The target is an SMI1/KNR4 family protein from Chromobacteriaceae, or possibly one domain of it. Its site spans helices, strands and loops, mixing acidic side chains with aromatic and other nonpolar surfaces.

Target sequence: MTIKAFGQATPSQVLSLENAINAPLPADYKDFLLKTNGAELHNALINPENLNEEIALDVLFGFQSDENLDILFWLNEYKDEIPERSLLIGSDPGSNLILMIPHGEDQGLYYWDHTHFFSDSSEENGNTYYICDSFQSLLEVIS

Starting 79-residue minibinder: PSEVVIEKVDKVLKYHSDLIDFLGISDEDVEKFRQELLEKYGDDEKVKHKDIHKDFIEFLAKQLGPEKLKKKLVKYKQN

Backbone model:
């Protein structure tokens, strides 16, 4: 697995994201944003629970002028469709998304097939698949 | 079609340009798809990027078949 970082985020940018989701970010993810500000990923494979597919991740979002790489853009596009106090942190090449629920009973990282690419995946049948508990765990899984 | 719609469609297609090249999809088929999207959305300036991304993945699945597309998406990210 390789990570091609986009740069560094500022504390002000991170605070603006925390304000936008109305929740603090987990320390491991905040540190990633400050040091890396998103990344292009290669050979980064996940096996979401109950999907029975191996998924290659494409990017982790940051604070970027390119809207397709920008955390706040994706949050604003989907805010009414994802849980309160959650965010979208990355995507696969087909534009399916990684959902982070940073706190609470459903805390974790999930693969969200919002494009309904997989045949049994729908809003009615379930289109969100558990990956792992934390951002640090995600980094360990894809390594 | 609205300039807003054109800009949104073109941003999604530009974002996926390396994938399109990797999959070997011709410029002619991409342009045909682009025109279909512009006709589909017309002046609907409220169209979301997510809807265009969904149309794009459906286009890819029609080009290659869903099973072949799944395998190629993994290979695309595996140098």
């Amino acid at each position: 697995m390789t990570i091609k970082a986009f740069g560094q985020a500022t504390p002000s940018q991170v605070l603006s994201l925390e304000n936008a989701i109305n929740a603090p970010l987990p320390a491991d993810y905040k540190d990633f944003l400050l040091k890396t500000n998103g990344a292009e990923l290669h050979n980064a494979l996940i096996n979401p629970e109950n999907l029975n597919e191996e998924i290659a991740l494409d990017v982790l979002f940051g604070f970027q002028s390119d809207e397709n790489l920008d955390i706040l853009f994706w949050l604003n596009e989907y805010k009414d469709e994802i849980p309160e106090r959650s965010l979208l942190i990355g995507s696969d090449p087909g534009s399916n998304l990684i959902l982070m629920i940073p706190h609470g009973e459903d805390q974790g990282l999930y693969y969200w097939d919002h494009t309904h690419f997989f045949s049994d995946s729908s809003e009615e049948n379930g289109n969100t698949y558990y990956i792992c508990d934390s951002f640090q765990s995600l980094l360990e899984v894809i390594s | 079609p609205s300039e807003v719609v054109i800009e949104k469609v073109d941003k999604v297609l530009k974002y996926h340009s390396d994938l399109i090249d990797f999959l070997g999809i011709s410029d002619e088929d991409v342009e045909k798809f682009r025109q279909e999207l512009l006709e589909k959305y017309g002046d609907d300036e409220k169209v979301k990027h997510k809807d265009i991304h969904k149309d794009f993945i459906e286009f890819l699945a029609k080009q290659l078949g869903p099973e072949k597309l799944k395998k190629k998406l993994v290979k695309y990210k595996q140098n």

All structures and binding changes here are computed, not measured. Each trial mutates the best binder so far, called the parent. Residues belong to the binder unless assigned to the target.

Problem 1. Is binding better with leucine in place of Tyr15 and methionine in place of Leu69, or not?

Solution. Not; it is predicted to be far worse. Leu15 in helix 1 keeps target Asn68 and adds target Trp74, while Met69 in helix 4 still meets target Phe117. However, His49 and His53 lose hydrogen bonds, suggesting that the interface shifts.

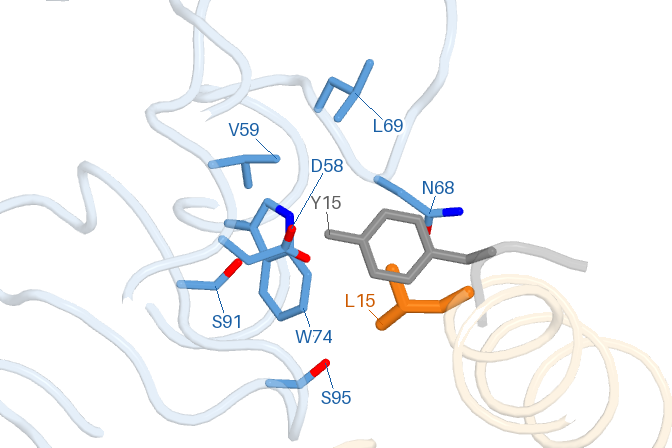
Leucine (new, orange) in place of Tyr15 (old, gray), with target Asn68, Leu69 and Trp74 (blue). Only one of the repeated predictions is pictured each time, with dashes for its possible hydrogen bonds; a bond that most other predictions lack is treated as absent in the text.

Problem 2. Will arginine in place of Lys70 and tyrosine in place of Lys77 let the binder engage more strongly?

Solution. No, far less strongly, by prediction, and its placement is uncertain. The parent's two helix 4 lysines form salt bridges with target Glu53 and Asp58, respectively. Arginine retains the charge, making tyrosine the likelier problem.

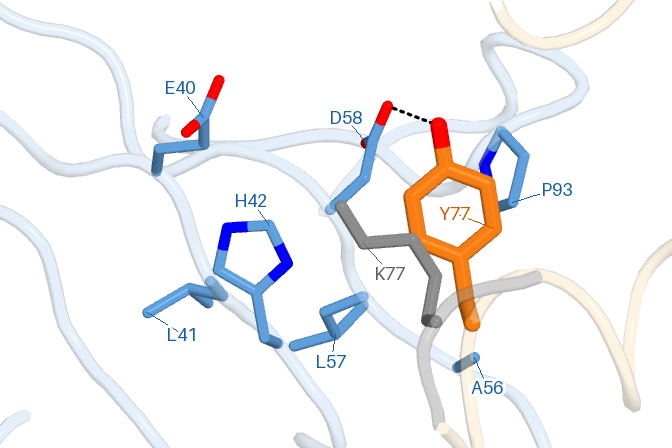
Tyrosine in place of Lys77, with target Glu40, Leu41 and Asp58.

Problem 3. Could tryptophan in place of Leu19 and glutamine in place of Lys77 weaken the interaction?

Solution. Yes, a large weakening is expected, and no reliable bound arrangement emerges. Glutamine cannot supply the salt bridge to target Asp58, and tryptophan may be too bulky where Leu19, in helix 1, grazes target Pro93.

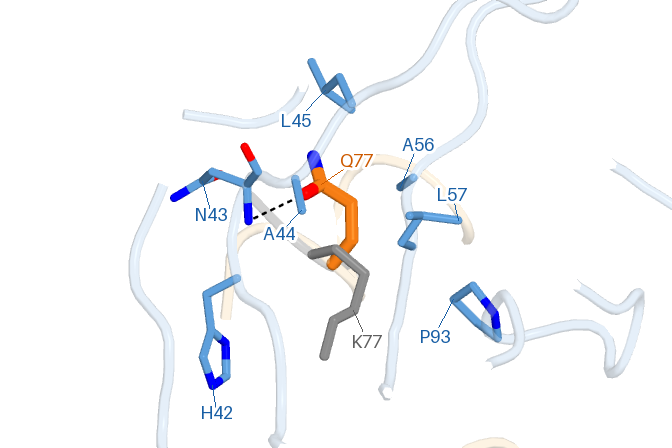
Glutamine in place of Lys77, with target Asn43, Ala56 and Pro93.

Problem 4. Do phenylalanine in place of His53 and arginine in place of Gln78 improve complementarity?

Solution. No, predicted binding worsens. Phe53 in helix 3 still lies against target Trp74 and Ser95 but loses histidine's hydrogen bond to the serine. Arg78, in the tail, gains a salt bridge to target Glu54, apparently too little compensation.

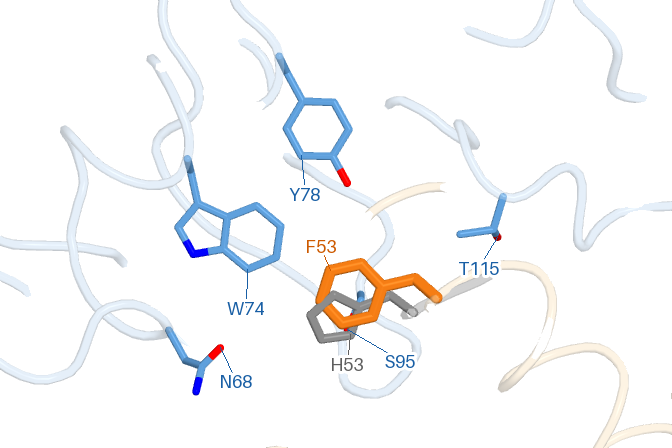
Phenylalanine in place of His53, with target Trp74 and Ser95.

Problem 5. Should a variant with lysine in place of Pro66 and leucine in place of Gln78 bind worse than the parent?

Solution. No, it is predicted to bind better, and both mutations carry forward. Two marginal contacts firm up, and either may help. Lys66 in helix 4 rests on target Phe117 and hydrogen-bonds to its backbone, while Leu78 settles against target Asn43. Leu73 also gains contact with target Pro93.

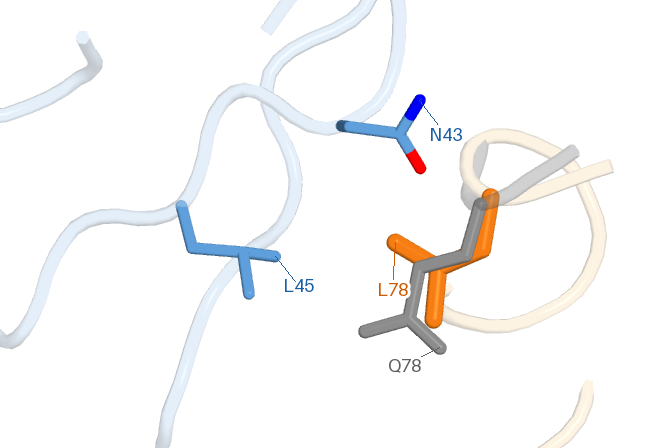
Leucine in place of Gln78, with target Asn43 and Leu45.

Problem 6. Is phenylalanine in place of Leu19, with alanine in place of Leu78, an upgrade?

Solution. No, a predicted downgrade. Phe19 reaches target Pro93, but little Ala78 scarcely meets target Asn43. Lys77 also loses its hydrogen bond to target Leu41 and some packing, so Leu78 may help steady its neighbor.

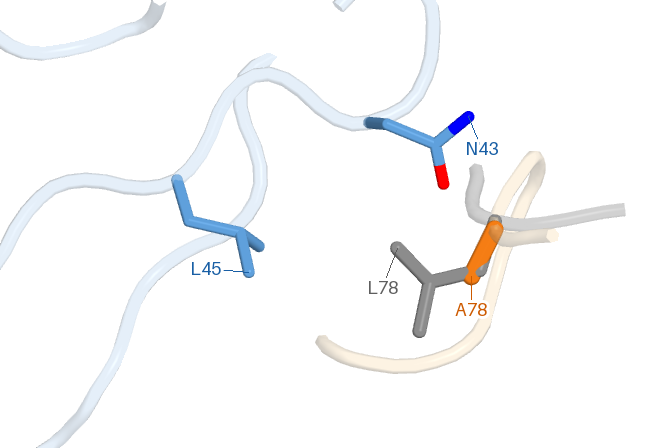
Alanine in place of Leu78, with target Asn43 and Leu45.

Problem 7. Is binding better with tryptophan in place of His16 and glutamate in place of Lys50, or not?

Solution. Not; computed binding is far worse, with no dependable placement. In the parent, His16 in helix 1 hydrogen-bonds to target Ser95, and Lys50 in helix 3 pairs with target Glu81. Added bulk and reversed charge plausibly disrupt both.

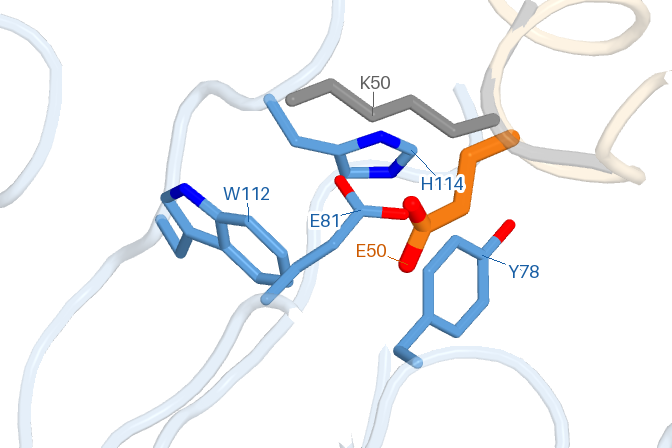
Glutamate in place of Lys50, overlaid on the parent's pose, with target Tyr78 and Glu81.

Problem 8. Will arginine in place of Lys48 and isoleucine in place of Leu78 let the binder engage more strongly?

Solution. No, about as strongly in the prediction, so the parent stays. Arg48, in a loop, turns a glancing contact with target Asp80 into a salt bridge with target Glu81. Ile78 keeps target Asn43 and adds target Leu45. These additions bring no evident benefit.

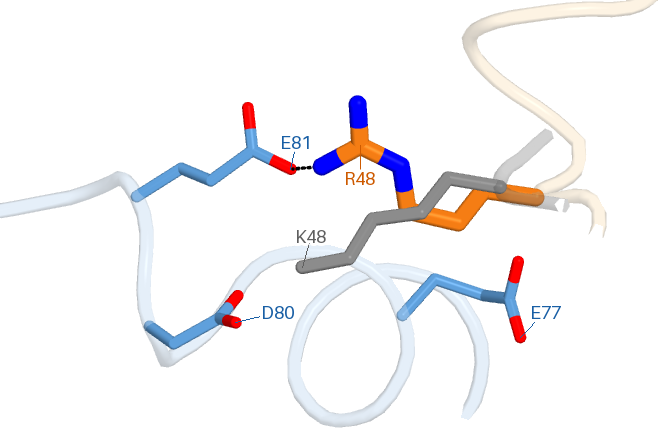
Arginine in place of Lys48, with target Glu77, Asp80 and Glu81.

Problem 9. Could glutamate in place of Lys50 and leucine in place of Ile57 weaken the interaction?

Solution. Yes, weaker binding is expected. Glu50 stays against target Tyr78 and gains a backbone hydrogen bond there, but the salt bridge to target Glu81 gives way to probable repulsion. Leu57, also in helix 3, loses contact with target Gly94, which may contribute.

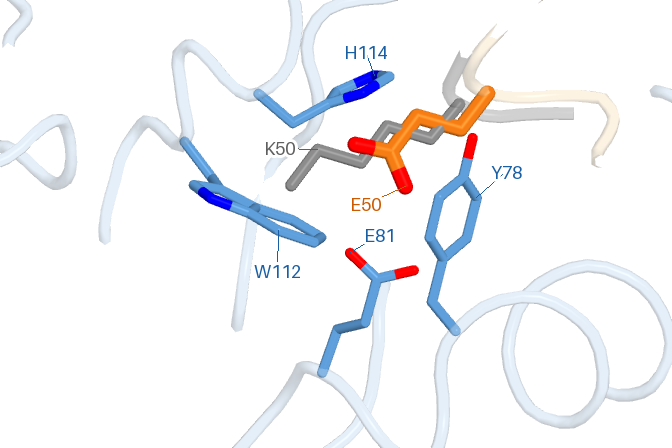
Glutamate in place of Lys50, with target Tyr78 and Glu81.

Problem 10. Do phenylalanine in place of His49 and arginine in place of His53 improve complementarity?

Solution. Yes, predicted binding improves, and both mutations are kept. Phe49 in helix 3 retains contact with target Phe73 and trades packing against target Glu77 for a backbone hydrogen bond. Arg53 loses the hydrogen bond to target Ser95, so that bond seems dispensable, but stays against target Trp74. A cation may suit this aromatic, acidic neighborhood better than trial 4's phenylalanine.

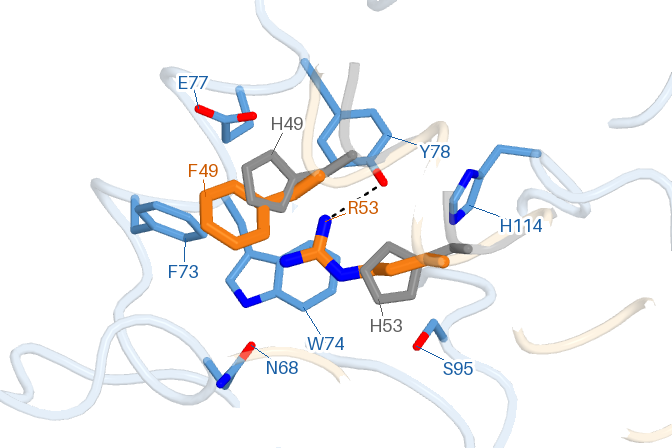
Phenylalanine in place of His49 and arginine in place of His53, with target Phe73, Trp74 and Glu77.

Problem 11. Should a variant with isoleucine in place of Leu19 and aspartate in place of Arg53 bind worse than the parent?

Solution. Yes, worse, as modelled. Asp53 restores the hydrogen bond to target Ser95 but leaves target Trp74 and brings negative charge to an acidic site, both plausible costs. Ile19 loses only a faint contact with target Pro93.

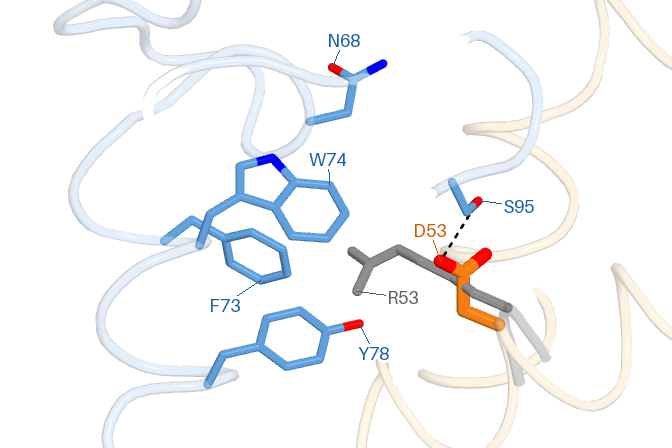
Aspartate in place of Arg53, with target Trp74 and Ser95.

Problem 12. Is tryptophan in place of Phe49, with threonine in place of Tyr76, an upgrade?

Solution. No, a large predicted downgrade. Trp49 adds packing and a hydrogen bond to target Asn68, but Thr76 in helix 4 hardly reaches target Pro93, which tyrosine covers. Losing that ring may outweigh the gains, although tryptophan could carry its own cost.

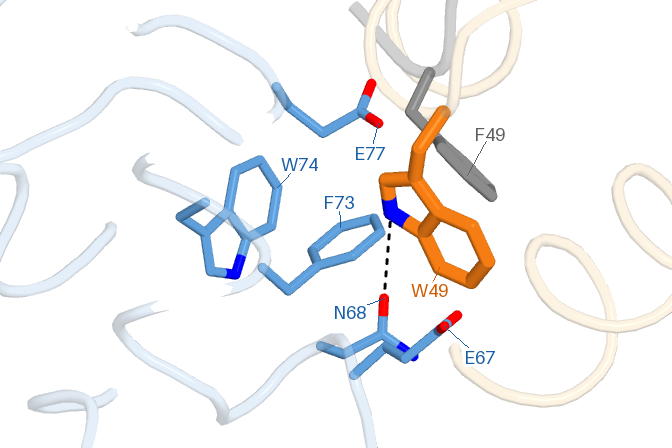
Tryptophan in place of Phe49, with target Asn68, Phe73 and Trp74.

Problem 13. Is binding better with leucine in place of His16 and alanine in place of Lys77, or not?

Solution. Not; the prediction is far worse. Position 16 only brushes the target either way. Ala77 forfeits salt bridges to target Glu40 and Asp58 and hydrogen bonds to the backbone of target Leu41 and Asn43, probably the main damage.

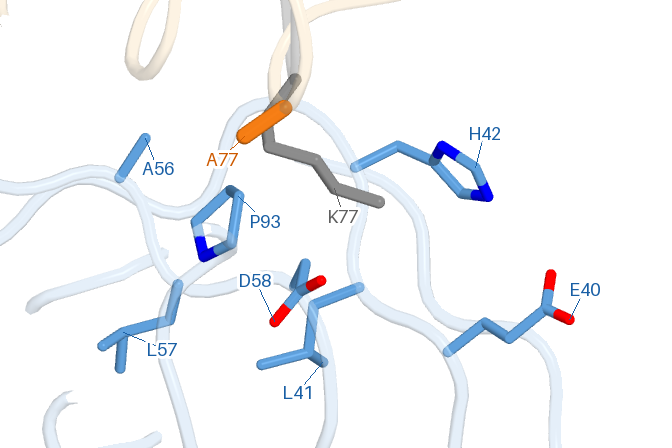
Alanine in place of Lys77, with target Glu40, Leu41 and Asp58.

Problem 14. Will asparagine in place of Glu7 and phenylalanine in place of Tyr76 let the binder engage more strongly?

Solution. Yes, more strongly, by prediction, and this becomes the parent. Phe76 keeps a ring against target Pro93, while position 7 in helix 1 makes no lasting contact either way. Lys11 gains packing with target Glu67, and Val74 loses target Ala56. These contacts leave the gain unclear, though shedding a negative charge may help.

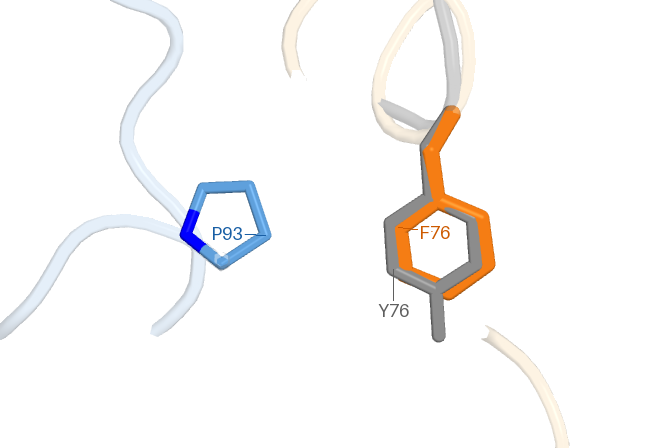
Phenylalanine in place of Tyr76, with target Pro93.

Problem 15. Could methionine in place of Phe49 and phenylalanine in place of Leu78 weaken the interaction?

Solution. Yes, a large weakening is predicted. In this parent, Phe49 nestles among target Glu67, Asn68, Phe73 and Trp74, whereas Met49 meets only target Glu77. Phe78 keeps leucine's partners, target Asn43 and Leu45, so the lost ring at 49 is the likelier cause.

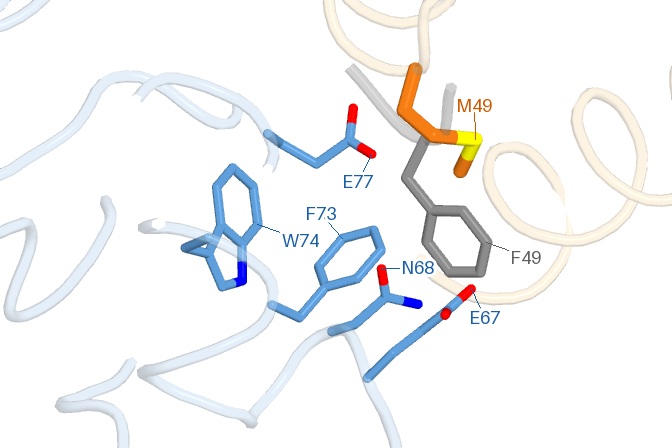
Methionine in place of Phe49, with target Phe73, Trp74 and Glu77.

Problem 16. Do arginine in place of Phe49 and arginine in place of Lys77 improve complementarity?

Solution. No, computed binding worsens greatly. Arg49 gains a salt bridge to target Glu67 but leaves target Asn68 and Trp74. Arg77 keeps both salt bridges and picks up target His42, yet loses target Leu41, Asn43, Ala56 and Pro93. Charge alone appears unable to replace fit.

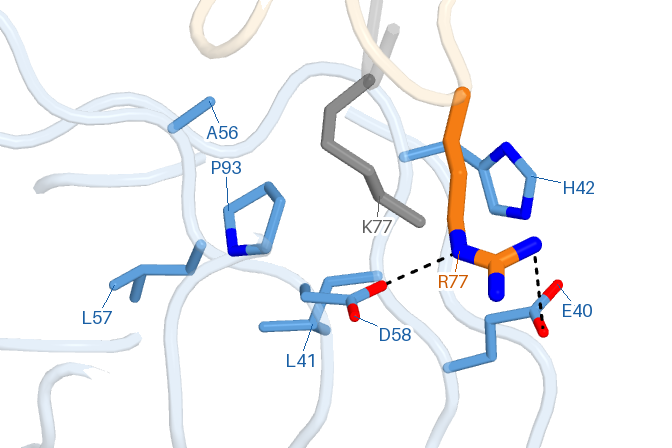
Arginine in place of Lys77, with target Glu40, His42 and Asp58.

The best design comes from trial 14 and is predicted to bind far better than the start, with a confidently modelled interface. Its new residues are Asn7, Phe49, Arg53, Lys66, Phe76 and Leu78.

Final sequence: PSEVVINKVDKVLKYHSDLIDFLGISDEDVEKFRQELLEKYGDDEKVKFKDIRKDFIEFLAKQLGKEKLKKKLVKFKLN

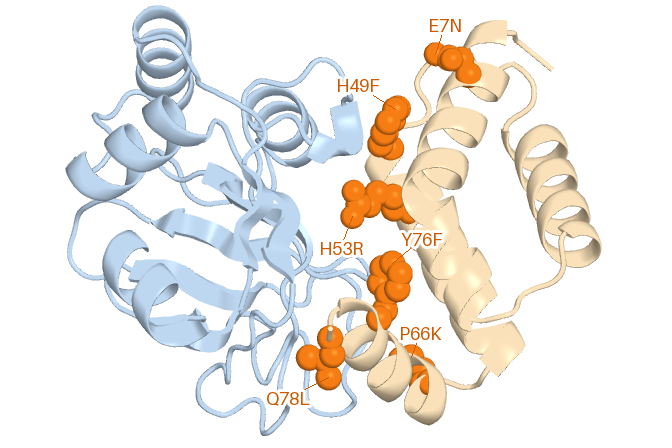
The final complex, with the target pale blue, the binder pale orange and mutated side chains as orange spheres.

Because mutations come in pairs, each position's preference is an inference. In helix 3, the predictions favor phenylalanine at 49 against target Phe73 and Trp74, lysine at 50 beside target Glu81, and arginine at 53 on target Trp74. Ile57, Lys66, Leu69 and Lys70 surround target Phe117. Toward the tail, they favor an aromatic ring at 76 on target Pro93, lysine at 77 joining target Glu40, Asp58 and the nearby backbone, and leucine or isoleucine at 78. They disfavor acids at 50 and 53, small side chains at 76 and 78, and every tested replacement of Phe49 or Lys77.